# Shaping a nanobody against an Exiguobacterium helix-turn-helix regulator

The surface this nanobody covers is a patch of helices and loops on a helix-turn-helix transcriptional regulator from Exiguobacterium, shown here as what may be a single domain.

Target: MVSTKNQTLIELRKSLEMNQEEFGNYLGVAKSTVSYWENGGTPSGKRIVDVSRKLGLNFGKYFFGNHVQES

Starting nanobody: QVQLQESGGGLVQAGGSLRLSCAASGRSFRAYDFGWFRQAPGKEREFVAAINGLSGSTKYVDSVKGRFTISRDNSKNTVYLEMNSLKPEDTAVYYCGAARGILGDPEDPSDYDYWGQGTQVTVSS

Structure prediction before any mutation:
């Protein structure tokens, strides 16, 4: 069995020097939600908007590729 | 929790330059947004500049655009305010503020969780 890990998101969390619980608090989501996303789960569009507003950046880039362009 | 300490203030002639530093102690420096505010005698505290933690995006009050630059050095856990072409109207106590998570409005001081004690900048004519 091969799980799809979101390494980009994991690296973000580690660069902030946070465990999953701290990262959840930072993003405004539960620890279990962070774990779900790091193991390949995808947030809802509303959740992406809410977190993006909190971070001041496009949070979706950690799930859908870093080069997604809006046209 | 983070503790903030400003430095670099002083007396300077109009047209001069200063660089303020805001040293942050604690972990997860990159997770914080930072802002510079100032308060002159007899005036309300005024937003000067902010820098987003993850994106590095900056915002300035119009009166300092082109003269002041906010920056951060993640290796030194320090935020800077480079102030050029200083005017007597820039005279104030300058405060560094930090918020963990995100600022909905970087201009609103009530959104900041941590503050330094301030550093005095005096610009003589």
């Amino acid at each position: 069995m091969v799980s799809t890990k979101n390494q980009t998101l994991i690296e973000l969390r580690k660069s902030l020097e946070m465990n999953q619980e701290e990262f959840g608090n930072y993003l405004g989501v539960a620890k279990s939600t962070v774990s779900y996303w790091e193991n390949g789960g995808t947030p809802s569009g509303k959740r992406i908007v809410d977190v993006s507003r909190k971070l001041g950046l496009n949070f979706g880039k950690y799930f859908f590729g870093n080069h997604v362009q809006e046209s | 929790q983070v503790q903030l300490q400003e430095s670099g203030g002083g007396l300077v002639q109009a047209g001069g330059s200063l660089r303020l530093s805001c040293a942050a102690s604690g972990r997860s420096f990159r997770a914080y947004d930072f802002g510079w505010f100032r308060q002159a005698p007899g005036k309300e505290r005024e937003f000067v500049a902010a820098i987003n933690g993850l994106s590095g995006s900056t915002k300035y009050v119009d009166s300092v655009k082109g003269r002041f630059t906010i920056s951060r050095d993640n290796s030194k856990n320090t935020v800077y305010l480079e102030m050029n072409s200083l005017k007597p109207e820039d005279t104030a106590v300058y405060y560094c503020g930090a918020a963990r998570g995100i600022l909905g409005d970087p201009e609103d001081p009530s959104d900041y969780d941590y503050w330094g004690q301030g550093t005095q900048v005096t610009v003589s004519s």

Every structure and binding verdict here is a computed prediction, not a measurement. Numbering is sequential along each chain rather than by an antibody scheme. All replacements are in the binder's three recognition loops, CDR1 to CDR3, and each step builds on the current lead, the best design so far.

## Serine 28 to threonine, arginine 30 to asparagine, leucine 54 to arginine

Q: The starting design has no reliable placement, hence no assignable contacts. What comes of moving a positive charge from CDR1 to CDR2?

A: The variant ranks worse. Its position is also uncertain, so contacts offer no explanation.

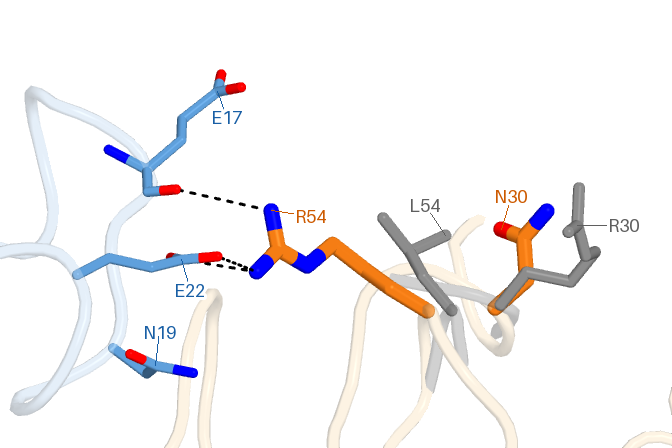
Leucine 54 to arginine and arginine 30 to asparagine, overlaid near target Glu17, Asn19 and Glu22, with old side chains gray, new ones orange and target residues blue. Each close-up shows one of several predicted models, with close polar atoms joined by dashes; a bond that most other predictions lack is treated as absent in the text.

## Leucine 54 to threonine, glycine 101 to aspartate

Q: Neither residue has known partners. How do more polar side chains in CDR2 and CDR3 fare?

A: They are predicted to be harmful. The binding geometry remains unresolved, and the starting design stays.

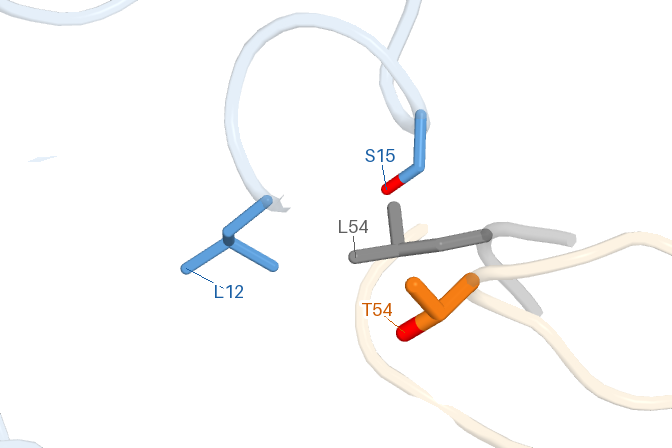
Leucine 54 to threonine, overlaid near target Leu12 and Ser15.

## Aspartate 33 to threonine, asparagine 52 to leucine, arginine 100 to tryptophan

Q: These residues, one per loop, also lack assignable contacts. What does a less charged, greasier set do?

A: It ranks better and becomes the current lead, now with a defined interface. Binder Trp100 rests against target Met18 and Tyr26, while binder Thr33 and Leu52 make no lasting contact. Covering hydrophobic surface may help, though the three replacements share the credit.

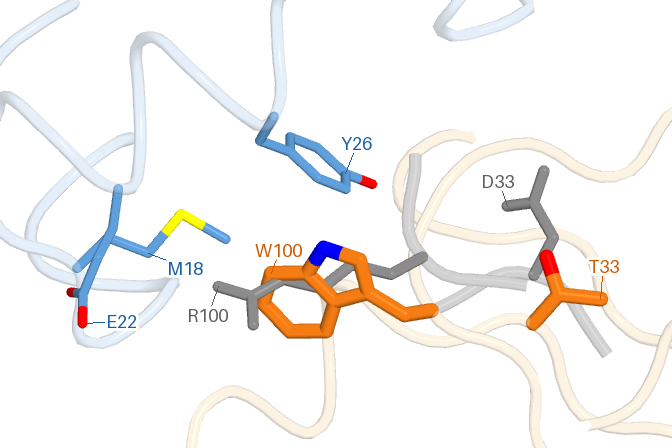
Arginine 100 to tryptophan and aspartate 33 to threonine, with target Met18, Glu22 and Tyr26.

## Leucine 54 to arginine, serine 55 to arginine

Q: In CDR2, binder Leu54 nestles against target Leu12, Leu55 and Leu57, and binder Ser55 touches that same Leu57. How do two arginines compare?

A: They are expected to reduce affinity sharply, and the complex becomes uncertain. A leucine cluster probably offers nothing to offset burying charge.

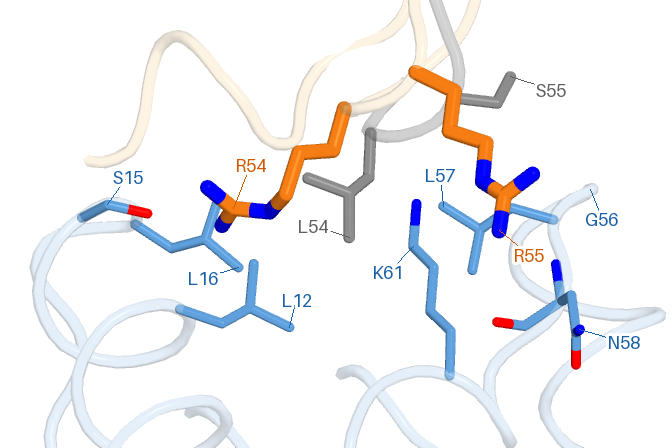
Leucine 54 and serine 55 to arginine, overlaid near target Leu12, Leu16 and Leu57.

## Arginine 27 to lysine, arginine 30 to histidine, serine 55 to methionine

Q: In CDR1, binder Arg27 hydrogen-bonds to the target's Glu17 backbone and forms a salt bridge with its Glu22. Binder Arg30 hydrogen-bonds to target Ser15 and leans on Leu16, while binder Ser55 meets target Leu57. What happens when all three change?

A: The result ranks far worse, without a dependable placement. Lysine and histidine may lack arginine's combination of reach and multiple hydrogen-bond donors.

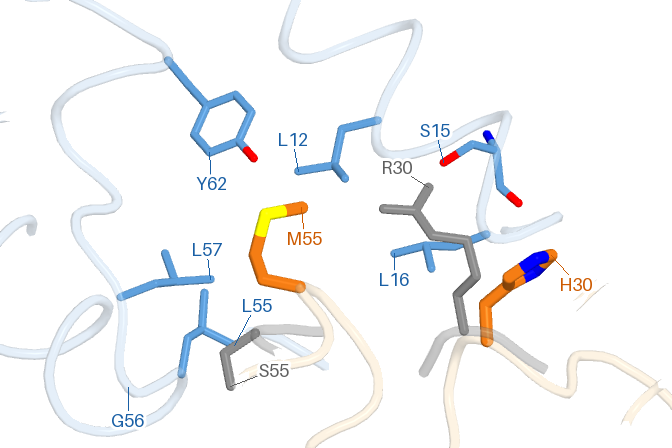
Serine 55 to methionine and arginine 30 to histidine, with target Ser15, Leu16 and Leu57.

## Arginine 30 to aspartate, leucine 54 to glutamate, serine 55 to aspartate

Q: The old residues meet target Ser15 and the surrounding leucines. What is the effect of three acids?

A: A large drop in affinity is expected, and no clear arrangement emerges. Carboxylates would likely shed water here without gaining charged partners.

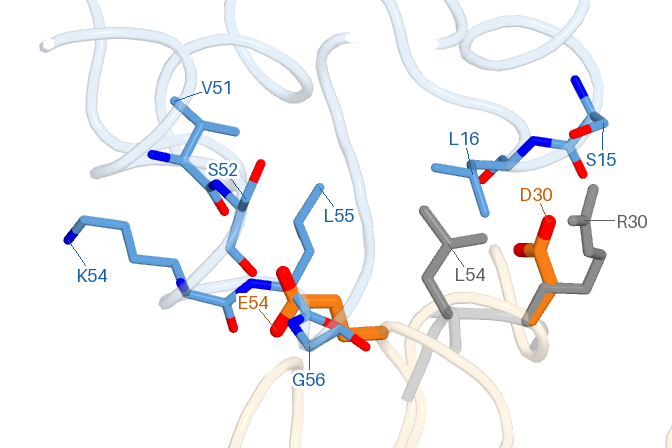
Leucine 54 to glutamate and arginine 30 to aspartate, overlaid near target Ser15, Leu16 and Leu55.

## Serine 28 to leucine, leucine 54 to glutamine, isoleucine 102 to leucine

Q: Binder Ser28 hydrogen-bonds to the backbone of target Leu16 and Glu17, binder Leu54 sits in the leucine cluster, and CDR3's Ile102 touches target Lys54. How does this uncharged trio do?

A: It is predicted to be very harmful, leaving the docking unsettled. Plausibly, it removes a useful hydroxyl while putting a polar amide on greasy surface.

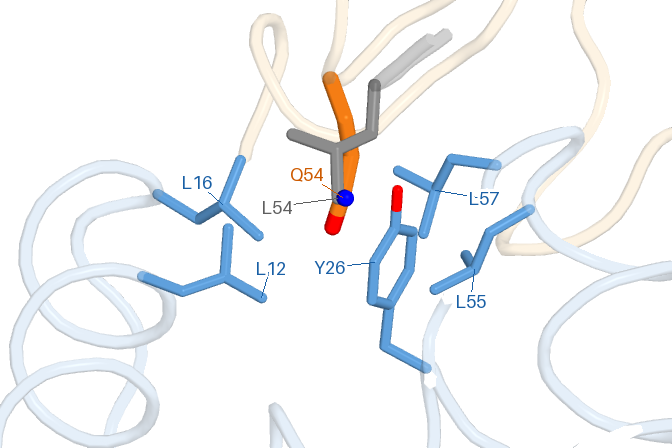
Leucine 54 to glutamine, with target Leu12, Leu55 and Leu57.

## Arginine 27 to lysine, serine 28 to glycine, serine 55 to asparagine

Q: Binder Arg27 and Ser28 hold the target's Leu16, Glu17 and Glu22, and binder Ser55 borders its Leu57. What do these modest-looking replacements bring?

A: They rank much worse, with no trustworthy complex. Glycine lacks the hydroxyl and may loosen CDR1.

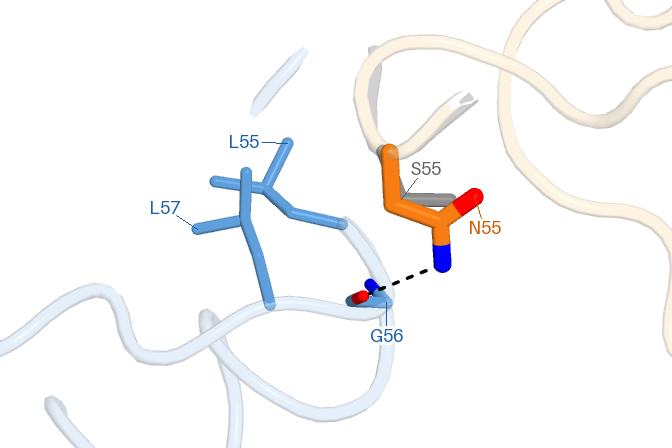
Serine 55 to asparagine, with target Leu55, Gly56 and Leu57.

## Phenylalanine 29 to tyrosine, arginine 30 to lysine, alanine 31 to lysine

Q: Binder Phe29 has no regular partner, and Arg30 meets target Ser15 and Leu16. Binder Ala31 lies against target Tyr26 and hydrogen-bonds to it through its own backbone. How does this CDR1 compare?

A: Expected affinity falls steeply, and the placement becomes doubtful. Lysine may be too long for alanine's snug position.

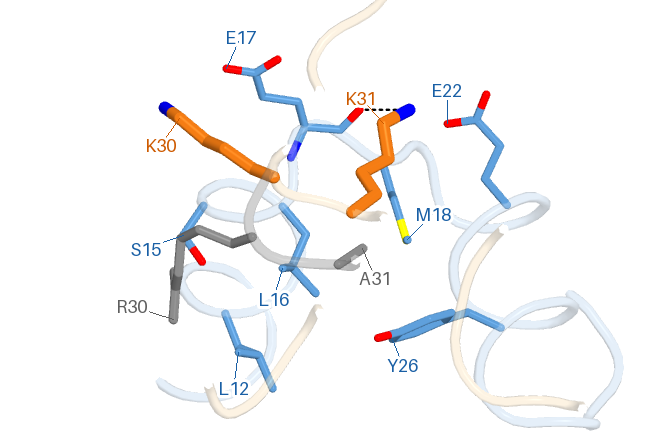
Alanine 31 and arginine 30 to lysine, with target Ser15, Leu16 and Tyr26.

## Alanine 31 to phenylalanine, serine 55 to aspartate

Q: These small binder residues touch target Tyr26 and Leu57, respectively. What follows from a ring and an acid?

A: The pair ranks far worse and has no settled position. Crowding at 31, charge at 55, or both could be responsible.

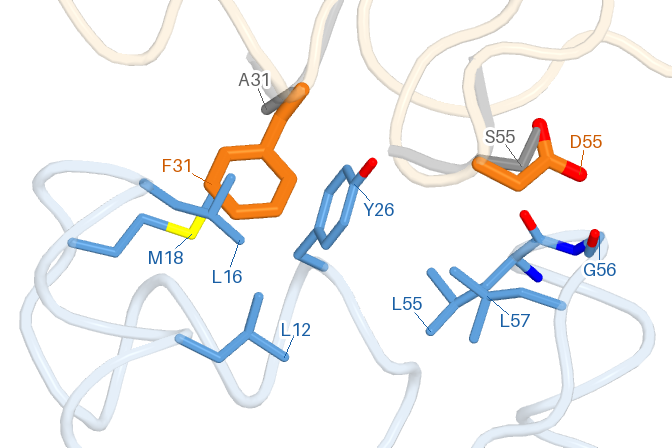
Alanine 31 to phenylalanine and serine 55 to aspartate, overlaid near target Tyr26 and Leu57.

## Phenylalanine 29 to lysine, leucine 54 to methionine

Q: Binder Phe29 makes no persistent contact, whereas Leu54 touches three target leucines. What is the verdict?

A: The prediction is strongly harmful, with an unreliable complex. Methionine stays hydrophobic, so its shape may matter, or Phe29 may support CDR1 from within.

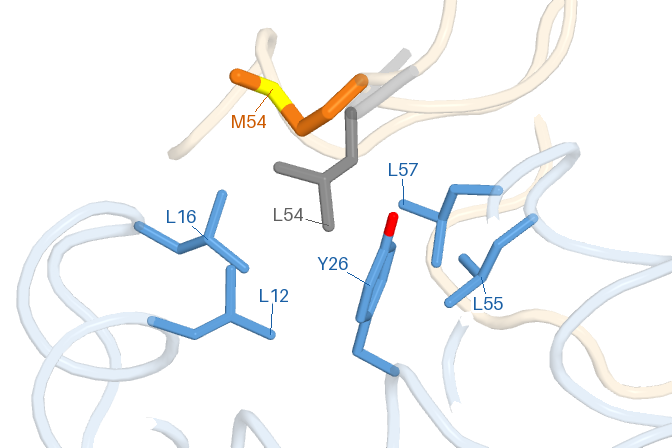
Leucine 54 to methionine, with target Leu12, Leu55 and Leu57.

## Serine 28 to threonine, tryptophan 100 to glycine, isoleucine 102 to leucine

Q: Binder Ser28 bonds to target backbone, Trp100 covers target Met18 and Tyr26, and Ile102 meets target Lys54. Where does this variant land?

A: It ranks worse, and its contacts cannot be assigned. Glycine presumably leaves hydrophobic surface uncovered.

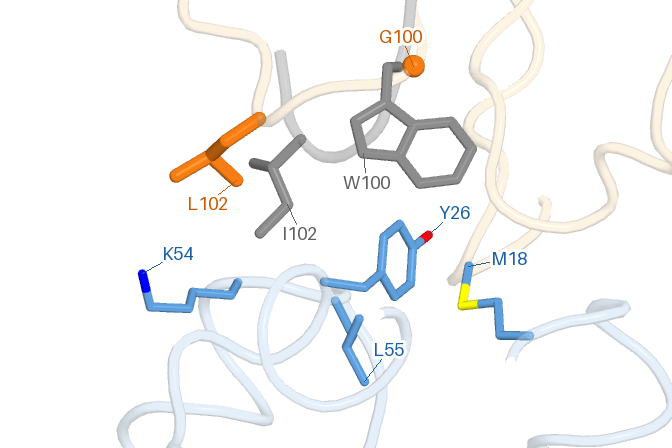
Isoleucine 102 to leucine and tryptophan 100 to glycine, overlaid near target Met18, Tyr26 and Lys54.

## Arginine 30 to asparagine, leucine 54 to phenylalanine

Q: Binder Arg30 reaches target Ser15 and Leu16, beside the cluster holding binder Leu54. How do an amide and a ring perform?

A: They are expected to reduce affinity greatly, and the fit becomes uncertain. Asparagine may fall short, and a flat ring may suit the cluster poorly.

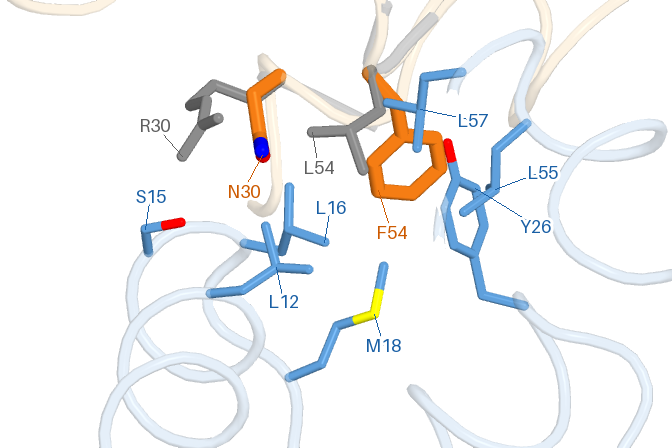
Leucine 54 to phenylalanine and arginine 30 to asparagine, overlaid near target Leu12, Ser15 and Leu16.

## Arginine 27 to glutamine, leucine 54 to proline

Q: Binder Arg27 pairs with target Glu22, and binder Leu54 lies among target leucines. What does replacing both do?

A: The design ranks far worse, lacking a credible placement. Glutamine cannot form the salt bridge, and proline may distort CDR2.

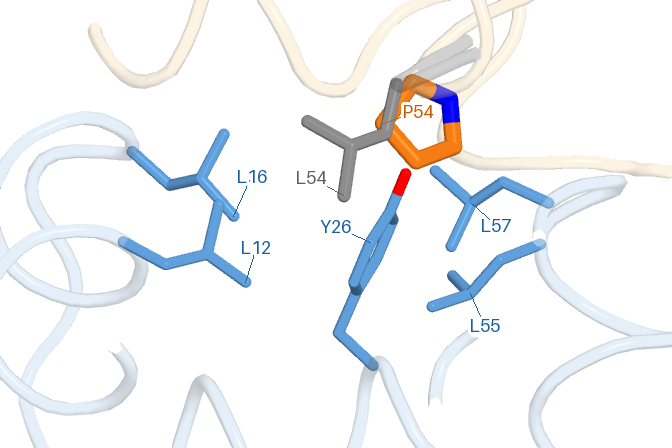
Leucine 54 to proline, overlaid near target Leu12, Leu55 and Leu57.

## Tryptophan 100 to leucine, serine 110 to aspartate

Q: In CDR3, Trp100 lies on target Met18 and Tyr26, while Ser110 has no stable partner. How do leucine and aspartate fare?

A: They are predicted to be helpful and enter the current lead. Binder Leu100 only grazes the same two residues, and Asp110 stays unpartnered, so contacts do not explain the gain.

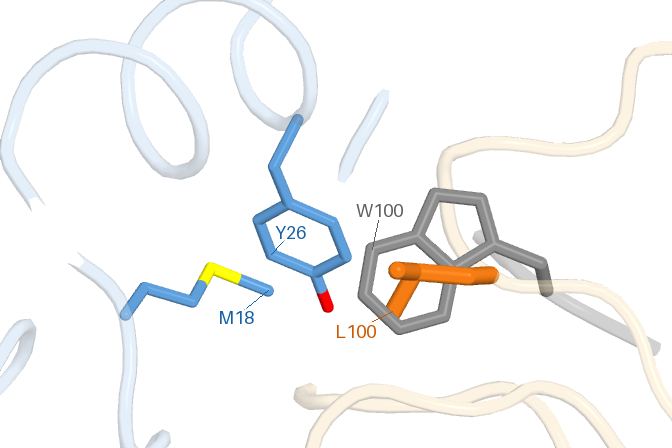
Tryptophan 100 to leucine, with target Met18 and Tyr26.

## Serine 28 to arginine, arginine 30 to lysine

Q: Binder Ser28 bonds to the target's Leu16 and Glu17 backbone, and binder Arg30 engages its Ser15 and Leu16. What does another positive charge bring?

A: The variant ranks worse. Binder Arg28 bonds to the target's Glu17 backbone, touches its Met18 and forms a salt bridge with its Glu22. However, binder Lys30 merely brushes its partners, and Arg27 stops resting on target Glu17. These losses apparently outweigh the new bridge.

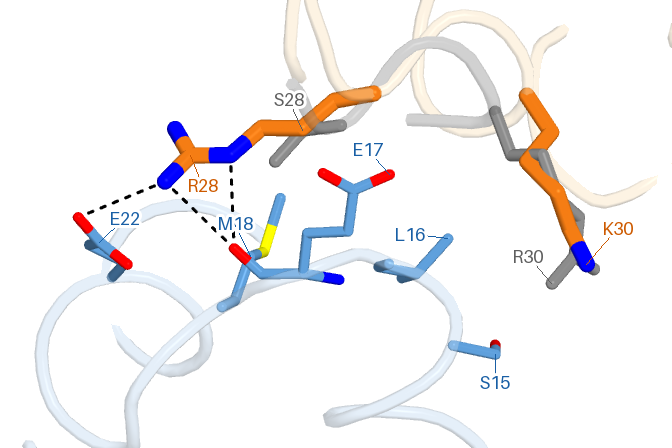
Serine 28 to arginine and arginine 30 to lysine, with target Ser15, Glu17 and Glu22.

## Arginine 27 to glycine, alanine 31 to glycine, leucine 100 to valine

Q: Binder Arg27 holds target Glu17 and Glu22, Ala31 touches target Leu16 and Tyr26, and Leu100 skims target Met18 and Tyr26. What does shrinking them do?

A: Affinity is expected to drop heavily, and no firm placement remains. Lost contacts and a floppier CDR1 are likely causes.

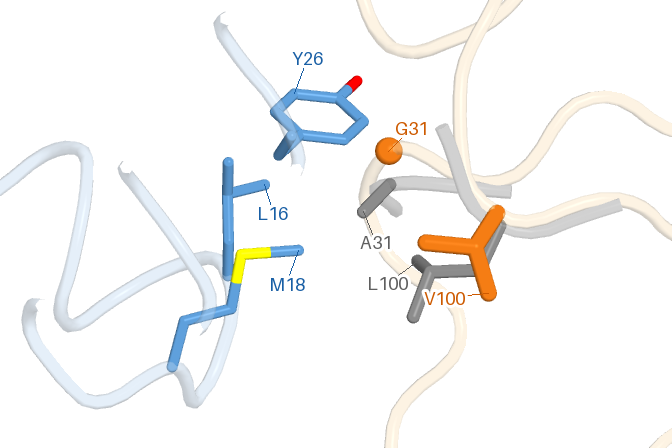
Alanine 31 to glycine and leucine 100 to valine, overlaid near target Leu16, Met18 and Tyr26.

## Serine 57 to isoleucine, alanine 99 to leucine

Q: CDR2's Ser57 hardly reaches target Gly56, and CDR3's Ala99 has no consistent contact. How do larger hydrophobic residues compare?

A: They are expected to enhance affinity greatly, giving a new current lead. Binder Ile57 settles on target Gly56, whose missing side chain allows a close approach. Binder Leu54 trades target Leu57 for Leu16, and binder Ile102 gains side-chain contact and a backbone-to-backbone hydrogen bond with target Tyr26. Binder Leu99 still has no regular partner but may reshape CDR3; neither replacement is tested alone.

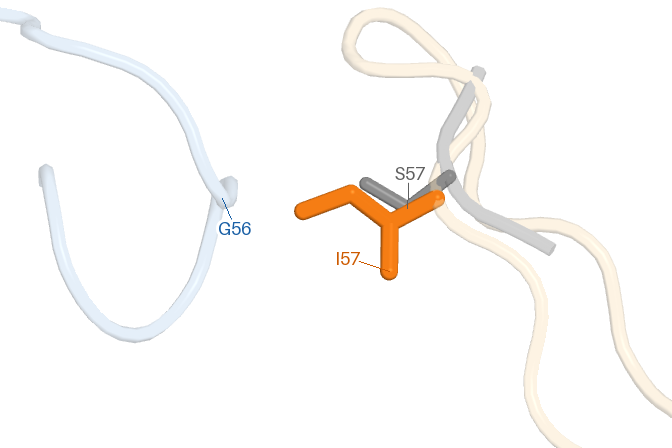
Serine 57 to isoleucine, with target Gly56.

## Leucine 52 to valine, leucine 54 to alanine, serine 55 to arginine

Q: Binder Leu52 skims target Lys54 and Leu55, and binder Leu54 rests on target Leu12 and Leu16. Binder Ser55 bonds to the target's Leu55 backbone and touches its Gly56 and Leu57. How does this CDR2 do?

A: It ranks far worse, with its placement in doubt. Alanine probably leaves a gap, while arginine may crowd serine's tight spot.

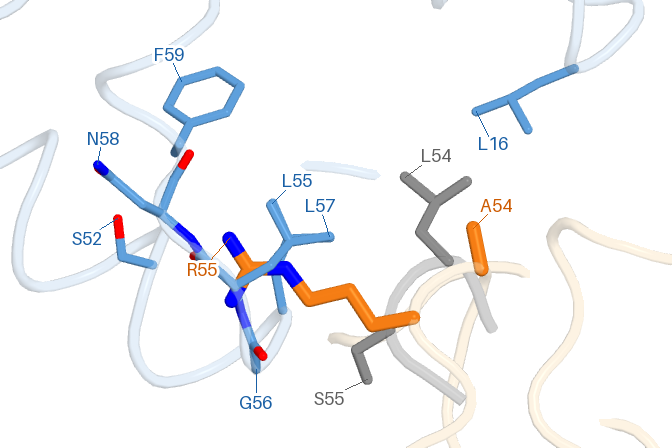
Leucine 54 to alanine and serine 55 to arginine, overlaid near target Leu16, Leu55 and Gly56.

## What this target wants from a binder

The best design carries Thr33, Leu52, Ile57, Leu99, Leu100 and Asp110. It ranks far better than the start and has a confidently predicted interface.

Best design: QVQLQESGGGLVQAGGSLRLSCAASGRSFRAYTFGWFRQAPGKEREFVAAILGLSGITKYVDSVKGRFTISRDNSKNTVYLEMNSLKPEDTAVYYCGALLGILGDPEDPDDYDYWGQGTQVTVSS

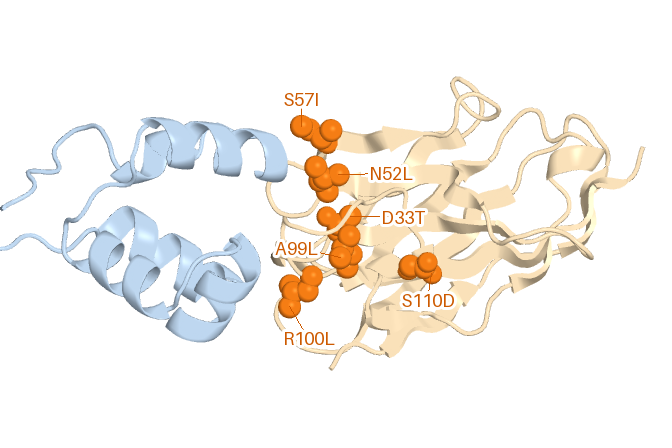
The whole complex, with the target pale blue, the binder pale orange and side chains differing from the start as orange spheres.

In CDR1, the predictions favor arginine at 27 for target Glu17 and Glu22, serine at 28 for the target's Leu16 backbone, arginine at 30 for target Ser15 and Leu16, and a small alanine at 31 against target Leu16 and Tyr26.

In CDR2, they favor leucine at 54 on target Leu12 and Leu16, a compact serine at 55 bonding to the target's Leu55 backbone, and isoleucine at 57 over target Gly56.

In CDR3, they favor aliphatic side chains. Binder Leu100 meets target Tyr26, Ile102 spans target Tyr26, Leu27, Val51, Lys54 and Leu55, and Leu103 covers target Gly28 and Lys54.

The predictions disfavor charge at binder positions 54 and 55, bulk at 31, and giving up Arg27, Arg30 or Leu54, even for similar residues. Since every step combines replacements, these preferences are inferred from patterns rather than isolated effects.